Client: I have an antibody, heavy and light variable domains, and a list of changes to consider. Here are the sequences.
Target: MDAPDYEFSQGPLRLLATAVQQDKKVLVSLRNTHKLVASVKAFDKHCNMVLENVKEFWYDGEDGNKALRERYTAKMFLRGDSVVLVLHHE
Starting design: VH: EVHLVESGGGLVQPGRSLRLSCAASGFTFDDANMHWVRQAPGKGLEWVSDIEPGSPFTGYADSVKGRFTVSRDNAKNSLYLQMNSLRGEDTAIYYCAKEPEFSTGFFLRAMDVWGQGTTVTVSS VL: DIQMTQSPILLSASVGDRVTITCRASQSVDDDVNWYQQRTNGSPRLLIYAASNLQSGVPSRFSGSGSGTDFTLTINSLQPDDEADYYCQQTEDILSWTFGAGTRLEIK

Structure prediction before any mutation:
């Protein structure tokens, strides 16, 4: 691990590093409005992520008739350019 | 051992199509990003395309966008490049290359293993 | 697109020499630069990743340095097998993965 530690003191890289170190799940909001709850296996400086045990969810439909949809994916490579925000999931 | 073996090159006329294959062994294919890189005769290296594990996330150089399609079959440990509307400037050795299998934590981007290449010649 | 400018294009040196190849990016690429070796009729081989990290199995006489726009590959105590073409590559813009045009190293 050759990246400087201080680059991980702020922003999503700090959250991802902490999630890996502490085995915490993350909540990821995507540009397509979907949400992910997953374990982080790996990440790079662009917030590209290798995620495991991914629960993806989104709402489908309109005008108060929205249905919650879910999908499980065991492993996912998530491109950082699709990410709106990352949070630790409690 | 890790091996990448390209095949499918040959002599084709401009405007025609060709499909390249890369057979992978010795690593967990589904844990590695894969690349195509080409080298025209007497010239340097040019990145062509990449594909992440768990498709369909793909990237293309502007020079091939719309004409080339990368794909992978993780069950067969194989990477493919469909090349349509070939031009003289596509004449090159085409290399298959991999990034390191993902490890836990922070990872860096590099092409750590390359195949021997397959030659494509586009000529009238 | 990020342009990667290598110099020199051609370098001639003797066994035992210390040589330096440079690569200049058209904009900052942080430390996202790799170096590759390609011997005649061979495939590229990764030498250095993230500007300064030596790839496993690469002799310690190879080293890399730099950040931002200016990068160097240094070979201490040249060996006959080091005769090759050398390429830098930026990976900061993962939509282009631009290589330098290459430096040919010839051993006298």
């Amino acid at each position: 691990m050759d990246a400087p530690d201080y680059e991980f003191s702020q922003g999503p890289l700090r959250l991802l590093a902490t999630a890996v170190q502490q085995d915490k799940k993350v909540l990821v909001s995507l540009r397509n409005t979907h949400k992910l709850v997953a374990s982080v296996k790996a990440f790079d400086k662009h917030c590209n992520m290798v995620l495991e045990n991914v629960k993806e969810f989104w709402y489908d439909g309109e005008d108060g008739n929205k249905a919650l949809r879910e999908r499980y994916t065991a492993k996912m490579f998530l491109r950082g350019d699709s990410v709106v925000l990352v949070l630790h999931h409690e | 051992e890790v091996h990448l073996v390209e095949s499918g090159g040959g002599l084709v006329q401009p405007g025609r199509s060709l499909r390249l294959s890369c057979a992978a062994s010795g690593f967990t294919f589904d844990d590695a990003n894969m690349h195509w890189v080409r080298q025209a005769p007497g010239k340097g290296l040019e990145w062509v395309s990449d594909i992440e594990p768990g498709s369909p996330f793909t990237g293309y150089a502007d020079s091939v966008k719309g004409r080339f399609t990368v794909s992978r079959d993780n069950a067969k440990n194989s990477l493919y490049l469909q090349m349509n509307s070939l031009r003289g400037e596509d004449t090159a050795i085409y290399y298959c290359a991999k990034e390191p299998e993902f490890s836990t934590g922070f990872f860096l981007r590099a092409m750590d293993v390359w195949g021997q290449g397959t030659t494509v010649t586009v000529s009238s | 697109d990020i342009q990667m400018t290598q110099s020199p294009i051609l370098l001639s040196a003797s066994v035992g020499d210390r040589v330096t190849i440079t690569c200049r990016a058209s904009q900052s690429v942080d430390d996202d630069v790799n170096w590759y070796q390609q011997r005649t009729n061979g495939s590229p081989r990764l030498l250095i990743y993230a500007a300064s990290n030596l790839q496993s199995g690469v002799p310690s006489r190879f080293s890399g340095s730099g950040s931002g726009t200016d990068f160097t590959l240094t070979i201490n105590s040249l060996q006959p097998d080091d005769e090759a073409d050398y390429y830098c590559q930026q990976t900061e813009d993962i939509l282009s993965w631009t290589f330098g045009a290459g430096t040919r190293l010839e051993i006298k």
What is the target, and how does the starting design sit on it?

Consultant: The target is the small nuclear ribonucleoprotein Sm D2, a member of the Sm family that assembles in rings on spliceosomal RNA. Every structure and every verdict here is computed; no laboratory binding measurement backs any of it. Residues are numbered straight along each chain.

In the model, heavy-chain CDR-H3 lies along the target strand around Phe43. Heavy-chain Phe106 nestles among the target's Ala3, Phe8, Phe43, Asp44 and Lys45, and heavy-chain Phe107 packs beside it. Heavy-chain Asp31 pairs with the target's Lys75, and heavy-chain Glu52 with its Arg79. On the other side, light-chain Asp30, Asp31 and Asp32 gather around the target's Lys45. This is the current lead until something beats it.

Client: First, heavy-chain Phe102 to Met with light-chain Tyr49 to Asn. Phe102, in CDR-H3, packs on the target's Val50 and Phe77; Tyr49, a framework residue, only grazes its Asp2. Tell me whether the variant gains or loses affinity for the target.

Consultant: It is predicted to lose affinity, by a wide margin, so the current lead stays. The variant's modelled pose is too uncertain to read new contacts from. Met lacks the aromatic ring that Phe offers Phe77, which may matter, but the two changes can't be separated.

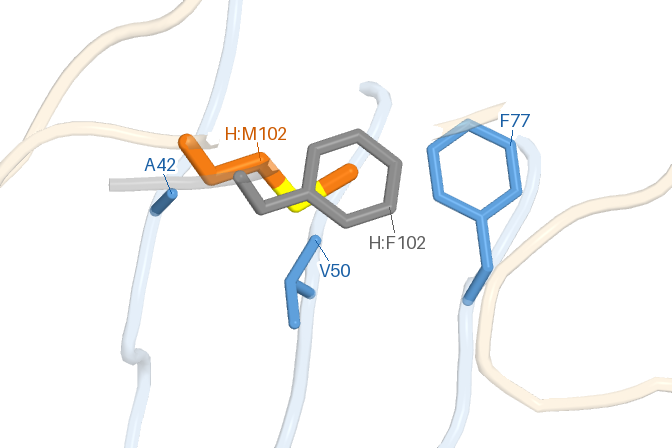
Heavy-chain Phe102 to Met, with the old side chain in gray, the new one in orange and the target's Ala42, Val50 and Phe77 in blue. The close-ups each come from a single predicted structure, whose polar contacts are dashed; a bond that most other predictions lack is treated as absent in the text.

Client: I'm tempted to drop light-chain Asp32 to Tyr plus light-chain Tyr49 to Arg from the panel. Asp32, in CDR-L1, packs against the target's Lys45 and pairs with its charge; Tyr49 is still just grazing Asp2. Would that mean missing a better binder?

Consultant: No, drop it; predicted binding falls steeply, and the current lead holds. Again the model gives no dependable placement for the new side chains. By charge alone, Arg near the target's Asp2 looks reasonable, so the contacts don't explain the size of the drop.

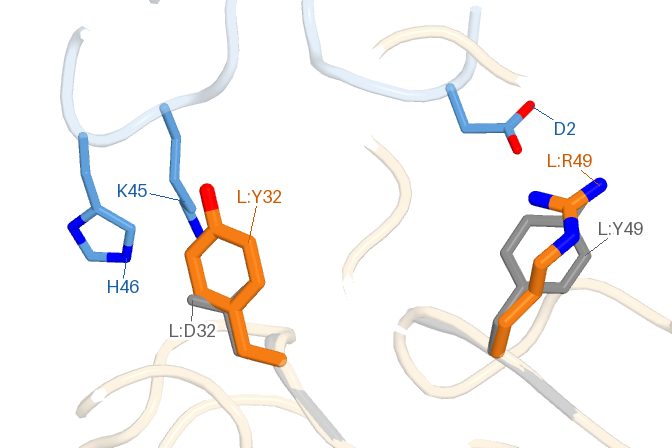
Light-chain Asp32 to Tyr and Tyr49 to Arg, laid onto the earlier design's pose near the target's Asp2, Lys45 and His46.

Client: Next, light-chain Asn53 to Lys in CDR-L2 and light-chain Glu92 to Val in CDR-L3. Asn53 has no lasting contact with the target, and Glu92 lies close to its His46. How would this pair change the interaction with the target?

Consultant: It would be expected to weaken it, so the current lead is unchanged. Lys53 now packs on the target's Pro4, but Val92 finds nothing stable. Heavy-chain Phe107 reaches the target's Asn48, while heavy-chain Arg109 gives up its salt bridge with Asp44. One possible reason is that Val removes an acid from a region holding the target's Lys45 and His46.

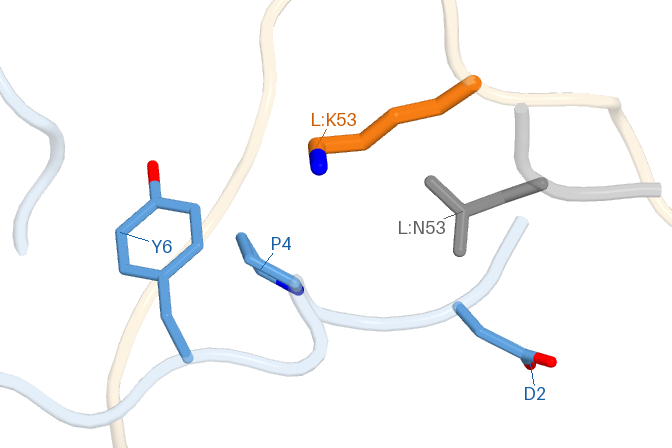
Light-chain Asn53 to Lys, with the target's Asp2, Pro4 and Tyr6.

Client: Before I put heavy-chain Arg109 to Asn on the order sheet, tell me: does it hurt binding to the target? Arg109 is in CDR-H3, in a salt bridge with the target's Asp44.

Consultant: Yes, predicted binding suffers, and the current lead stays. Where Asn109 settles is unclear in the model. The likely reason is charge: Asn is neutral and cannot replace the salt bridge to Asp44. This is a single change, so the loss belongs to it.

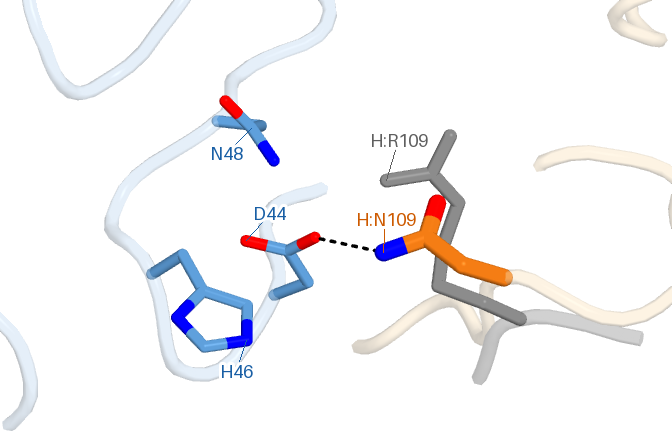
Heavy-chain Arg109 to Asn, with the target's Asp44, His46 and Asn48.

Client: Could you give me your best estimate of whether heavy-chain Phe57 to Gln strengthens, weakens or preserves binding to the target? Phe57 is in CDR-H2 and lies against the target's Arg79.

Consultant: Preserves it, by this computed estimate, which gives no cause to replace the current lead. Gln57 still packs on Arg79 and adds a hydrogen bond to it, while light-chain Asp30 loses its salt bridge with Lys45. Gln's polar contact probably makes up for the missing ring.

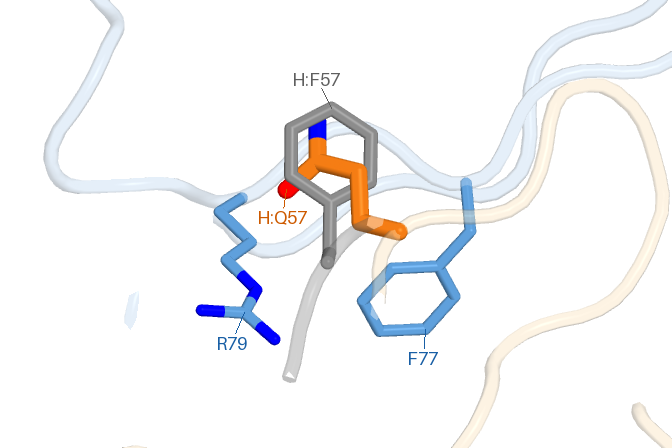
Heavy-chain Phe57 to Gln, with the target's Phe77 and Arg79.

Client: Now three heavy-chain changes together: Asp31 to Glu and Asn33 to Ile in CDR-H1, and Gly105 to Leu in CDR-H3. Asp31 pairs with the target's Lys75, Asn33 sits near its Phe77, and Gly105 makes backbone hydrogen bonds with its Lys41 and Phe43. Is binding to the target enhanced by this variant?

Consultant: No, it is predicted to be diminished, and the current lead remains. The model places none of the three new side chains reliably. Leu may be too bulky for the spot Gly105 occupies against the strand, but nothing here isolates it from the other two.

Client: Light-chain Ile94, in CDR-L3, makes only passing contact with the target's Asn48 and Arg79. Tell me whether the Ile94 to Gln variant gains or loses affinity for the target.

Consultant: It is predicted to gain affinity, and it becomes the current lead. Gln94 forms a hydrogen bond to Asn48. A polar side chain probably suits these polar neighbours better than Ile does, and as a single change it earns the credit.

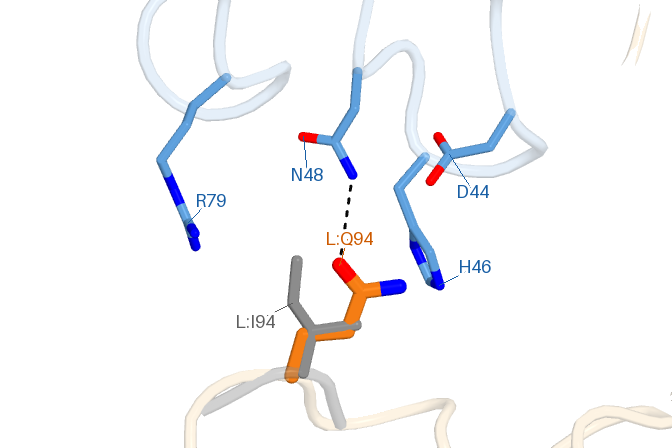
Light-chain Ile94 to Gln, with the target's Asp44, His46, Asn48 and Arg79.

Client: I'm tempted to drop heavy-chain Pro56 to Asp plus heavy-chain Ser103 to Lys from the panel. Pro56, in CDR-H2, has no settled contact, and Ser103, in CDR-H3, merely skirts the target's Lys41 and Ala42. Would that mean missing a better binder?

Consultant: Yes, keep it; it is predicted to bind better and is now the current lead. Lys103 forms a salt bridge with the target's Asp2, while Asp56 still has no settled contact. Nearby, heavy-chain Pro53 now packs on Phe77 and light-chain Glu92 pairs with Lys45, though heavy-chain Glu52 lets go of Arg79. The opposite charges of Lys103 and Asp2 may help, but the pair was not split.

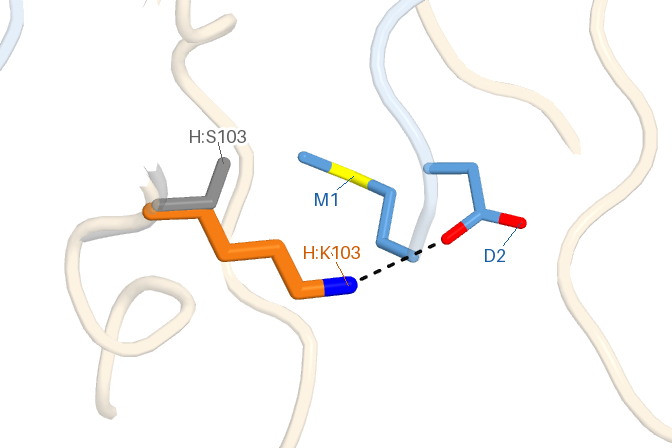
Heavy-chain Ser103 to Lys, with the target's Met1 and Asp2.

Client: How would heavy-chain Leu108 to Ala with light-chain Asp32 to Gly change the interaction with the target? Leu108, in CDR-H3, packs on the target's Ala3 and Pro4, and Asp32 still packs on and pairs with Lys45.

Consultant: It likely wouldn't change it, according to the prediction, so the current lead stands. Ala108 keeps Pro4 only, and Gly32 is left at the edge of Lys45. Meanwhile heavy-chain Phe106 reaches Pro4, heavy-chain Arg109 packs on Asp44 and light-chain Asp31 packs on Tyr6. The remaining acids near Lys45 may cover for Asp32.

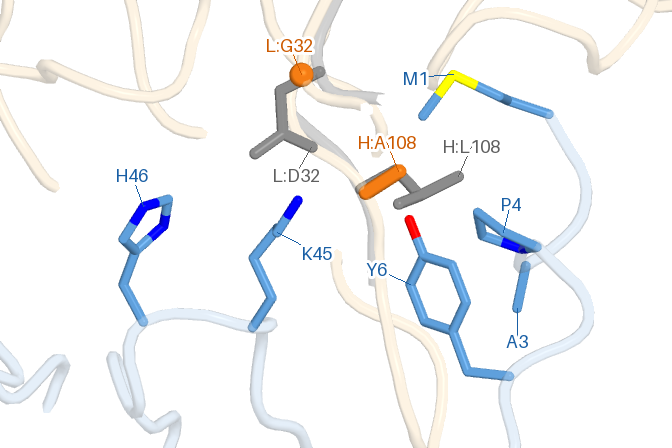
Heavy-chain Leu108 to Ala and light-chain Asp32 to Gly, with the target's Met1, Ala3, Pro4, Tyr6, Lys45 and His46.

Client: Then heavy-chain Phe106 to Ser with light-chain Tyr49 to Arg. In this lead, Phe106 packs on the target's Tyr6, Phe8, Phe43, Asp44 and Lys45, and Tyr49 packs on Met1 and Asp2 and hydrogen-bonds to the Asp2 backbone. Before I put it on the order sheet, tell me: does it hurt binding to the target?

Consultant: Yes, predicted binding suffers badly, and the current lead is kept. Ser106 retains only a marginal touch on Phe43, and Arg49 holds nothing. Heavy-chain Pro53, Pro100 and Leu108 also lose packing, on Phe77, Met1 and Ala3 respectively; a new salt bridge from heavy-chain Asp56 to the target's Arg71 doesn't rescue the prediction. Ser is probably too small and polar for this aromatic pocket, though Tyr49 may share the blame.

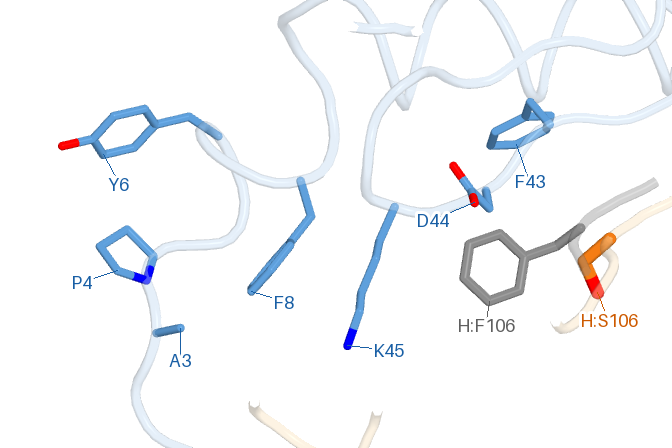
Heavy-chain Phe106 to Ser, with the target's Ala3, Pro4, Tyr6, Phe8, Phe43, Asp44 and Lys45.

Client: Same residue, same starting contacts, but a greasy replacement. Could you give me your best estimate of whether heavy-chain Phe106 to Ile strengthens, weakens or preserves binding to the target?

Consultant: Weakens, by this computed estimate; the current lead stays. Ile106 keeps Tyr6, Phe8 and Phe43 and picks up Ala3, but loses Asp44 and Lys45. Light-chain Asp32 and Glu92 also loosen their hold on Lys45. Ile is hydrophobic but has no ring, which suggests that grease alone isn't enough here.

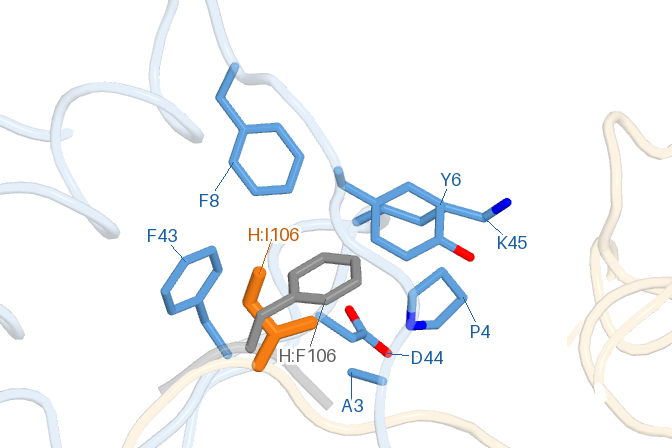
Heavy-chain Phe106 to Ile, with the target's Ala3, Pro4, Tyr6, Phe8, Phe43, Asp44 and Lys45.

Client: What about heavy-chain Phe106 to Tyr together with heavy-chain Phe107 to Leu? Phe107 packs on the target's Ala42, Phe43 and Asp44 and shares backbone hydrogen bonds with Phe43. Is binding to the target enhanced by this variant?

Consultant: No, it is predicted to be essentially unaltered, so the current lead isn't replaced. Tyr106 keeps most of the packing and hydrogen-bonds to the Lys45 backbone. Leu107 keeps the backbone bonds and packs on Phe43, Asp44 and Phe77. Heavy-chain Pro53 loses Phe77, among other small trades. Tyr preserves the ring at 106, which may be why little changes.

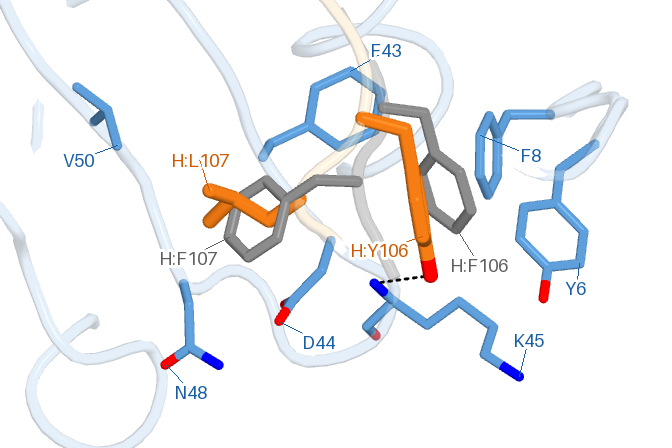
Heavy-chain Phe106 to Tyr and Phe107 to Leu, with the target's Tyr6, Phe8, Phe43, Asp44, Lys45, Asn48 and Val50.

Client: Three light-chain changes now: Asp30 to Tyr in CDR-L1, and Ala50 to Phe and Gln55 to Phe in CDR-L2. Asp30 pairs with the target's Lys45, Ala50 is close to its Tyr6, and Gln55 packs on its Met1. Tell me whether the variant gains or loses affinity for the target.

Consultant: It is predicted to lose affinity, by a large margin, leaving the current lead in place. Phe50 packs on Pro4 and Lys45, and Phe55 stays on Met1, but Tyr30 has no stable contact and light-chain Glu92 drops its salt bridge with Lys45. The loss of negative charge around Lys45 is a plausible cause, though three changes are tangled together.

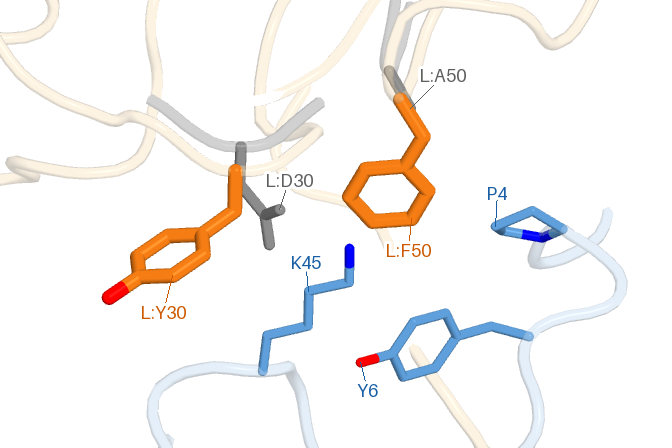
Light-chain Ala50 to Phe and Asp30 to Tyr, with the target's Pro4, Tyr6 and Lys45.

Client: I'm tempted to drop heavy-chain Phe107 to Tyr from the panel. Phe107 still has its packing on Ala42, Phe43 and Asp44 and its backbone bonds with Phe43. Would that mean missing a better binder?

Consultant: No, drop it; predicted binding declines, and the current lead stays. Tyr107 keeps every one of those contacts and even adds a hydrogen bond to Asp44, so the contacts don't explain the loss.

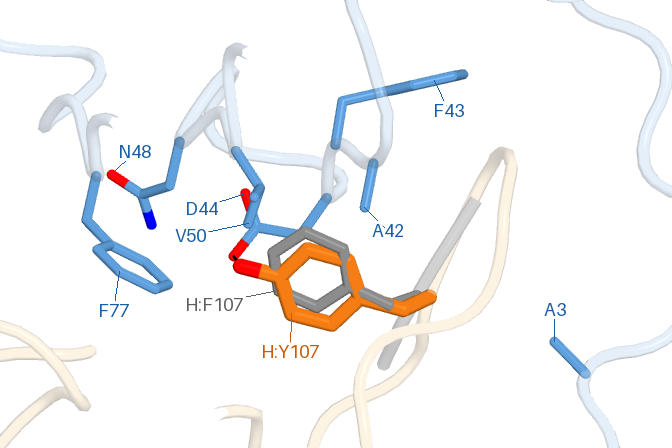
Heavy-chain Phe107 to Tyr, with the target's Ala3, Ala42, Phe43, Asp44, Asn48, Val50 and Phe77.

Client: How would heavy-chain Glu52 to Ser, Pro53 to Leu and Phe106 to Tyr, all together, change the interaction with the target? Glu52 and Pro53, in CDR-H2, both pack on the target's Phe77, and Phe106 fills its usual aromatic pocket.

Consultant: It would be expected to strengthen it, and this variant becomes the current lead. Ser52 stays on Phe77, Leu53 spreads over Val50, Lys75, Met76 and Phe77, and Tyr106 adds Pro4 to its packing. Heavy-chain Asp30 now bonds with Lys75, through both its backbone and its charge, although heavy-chain Arg109 loses its salt bridge with Asp44. Leu's larger hydrophobic surface may contribute, but the three changes arrive together.

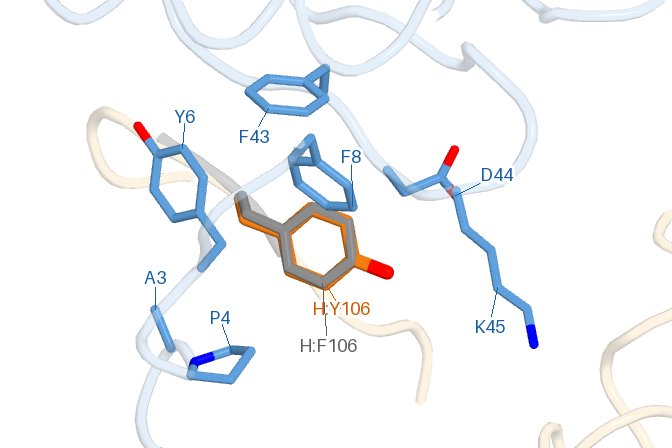
Heavy-chain Phe106 to Tyr, with the target's Ala3, Pro4, Tyr6, Phe8, Phe43, Asp44 and Lys45.

Client: Suppose I put only that CDR-H3 position back, heavy-chain Tyr106 to Phe. Tyr106 packs on the target's Pro4, Tyr6, Phe8, Phe43, Asp44 and Lys45. Before it goes on the order sheet, tell me: does it hurt binding to the target?

Consultant: No, it's predicted to be essentially neutral, so the current lead keeps its Tyr. Phe106 loses only Pro4, and heavy-chain Leu108 regains Ala3. The ring seems to matter more than the hydroxyl. It also hints that the previous gain owes more to positions 52 and 53 than to 106.

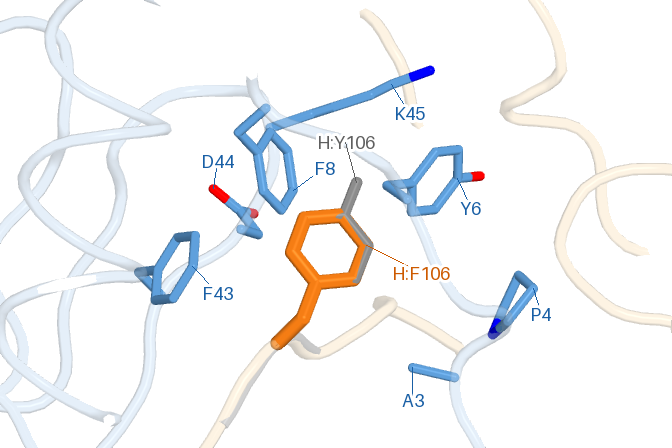
Heavy-chain Tyr106 to Phe, with the target's Ala3, Pro4, Tyr6, Phe8, Phe43, Asp44 and Lys45.

Client: Next, heavy-chain Phe57 to Gln, Gly105 to Phe and Leu108 to Val. Phe57 packs on the target's Arg79, Gly105 holds its backbone bonds with Lys41 and Phe43, and Leu108 packs on Pro4. Could you give me your best estimate of whether this strengthens, weakens or preserves binding to the target?

Consultant: Weakens, by this computed estimate; the current lead stays. Gln57 and Val108 keep their old partners. Phe105 retains the backbone bonds and packs on Phe8, Ala17, Val20, Gln21 and Phe43. Yet heavy-chain Leu53 loses Val50, and heavy-chain Asp56 loses Met76 and its bond to the Phe77 backbone. Phe105's bulk may disturb the fit elsewhere, though the trio hides which change is responsible.

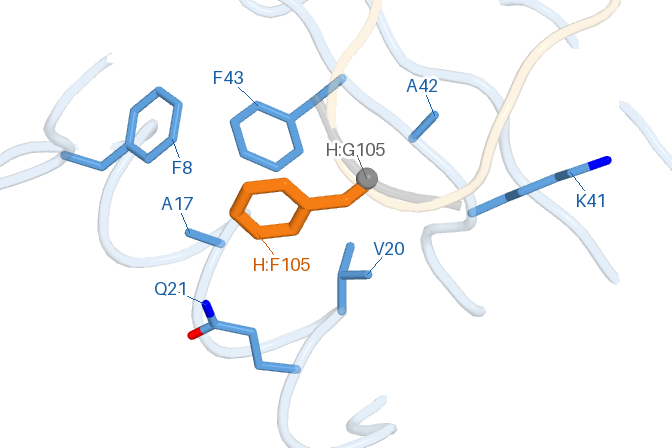
Heavy-chain Gly105 to Phe, with the target's Phe8, Ala17, Val20, Gln21, Lys41, Ala42 and Phe43.

Client: And heavy-chain Asp56 to Tyr, Phe102 to Met and Arg109 to His? Asp56 packs on the target's Met76 and hydrogen-bonds to the Phe77 backbone; Phe102 packs on Val50 and Phe77, with a backbone bond to Lys41; Arg109 is only loosely placed near Asp44. Is binding to the target enhanced by this variant?

Consultant: No, it is predicted to be strongly diminished, and the current lead survives. Tyr56 keeps Met76 but not the backbone bond, Met102 keeps only Val50, and His109 gains a hydrogen bond to Asp44. Heavy-chain Asp30 also loses both its links to Lys75. Losing the ring at 102 is a plausible contributor, but not an isolated one.

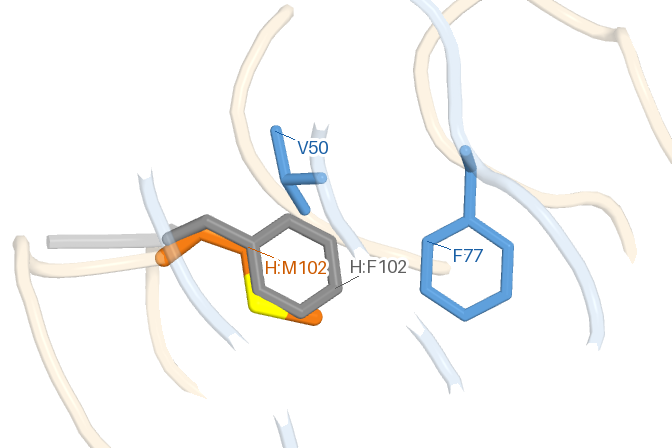
Heavy-chain Phe102 to Met, with the target's Val50 and Phe77.

Client: So which design comes out on top?

Consultant: The one carrying light-chain Ile94 to Gln and heavy-chain Pro56 to Asp, Ser103 to Lys, Glu52 to Ser, Pro53 to Leu and Phe106 to Tyr. It is predicted to bind far better than the starting design.
Final design: VH: EVHLVESGGGLVQPGRSLRLSCAASGFTFDDANMHWVRQAPGKGLEWVSDISLGSDFTGYADSVKGRFTVSRDNAKNSLYLQMNSLRGEDTAIYYCAKEPEFKTGYFLRAMDVWGQGTTVTVSS VL: DIQMTQSPILLSASVGDRVTITCRASQSVDDDVNWYQQRTNGSPRLLIYAASNLQSGVPSRFSGSGSGTDFTLTINSLQPDDEADYYCQQTEDQLSWTFGAGTRLEIK

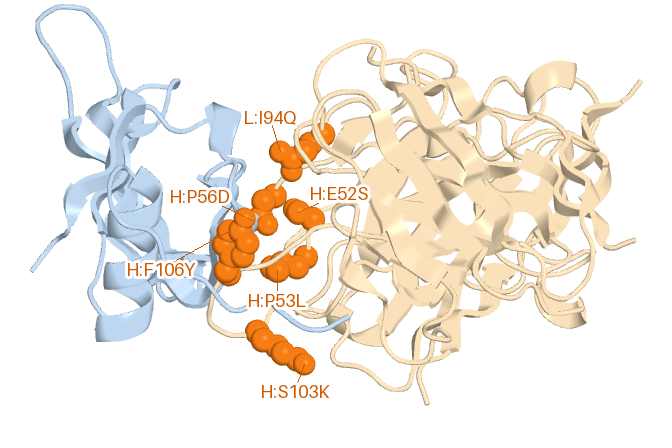
The whole final complex, with the target in pale blue, the binder in pale orange and the side chains that differ from the start as orange spheres.

Client: What does this target want from a binder?

Consultant: The predictions favor an aromatic heavy-chain 106 among the target's Tyr6, Phe8 and Phe43. Phe and Tyr serve equally well there, Ile alone is worse, and Ser appears only in a poor pair. At heavy-chain 107, Phe is preferred to Tyr, while Leu is tolerated alongside Tyr106. Keep Phe at heavy-chain 102 against Val50 and Phe77; Met appears only in poor combinations.

Keep Gly at heavy-chain 105, since both bulky replacements come in weaker variants, and Arg at 109, where Asn alone costs binding. Leu at 53, over Val50 and Phe77, looks useful but untested by itself. Position 57 accepts Phe or Gln.

On the light chain, keep acids around the target's Lys45 and His46, though Asp32 may be dispensable. Keep Tyr49, whose replacements all sit in poor pairs. Gln94, facing Asn48, is the clearest single gain. Lys103 on the heavy chain is less certain: it came with Asp56, and its salt bridge to Asp2 is absent from the final model.

Above all, avoid removing rings from the aromatic pocket, adding bulk at Gly105, or stripping negative charge from around Lys45.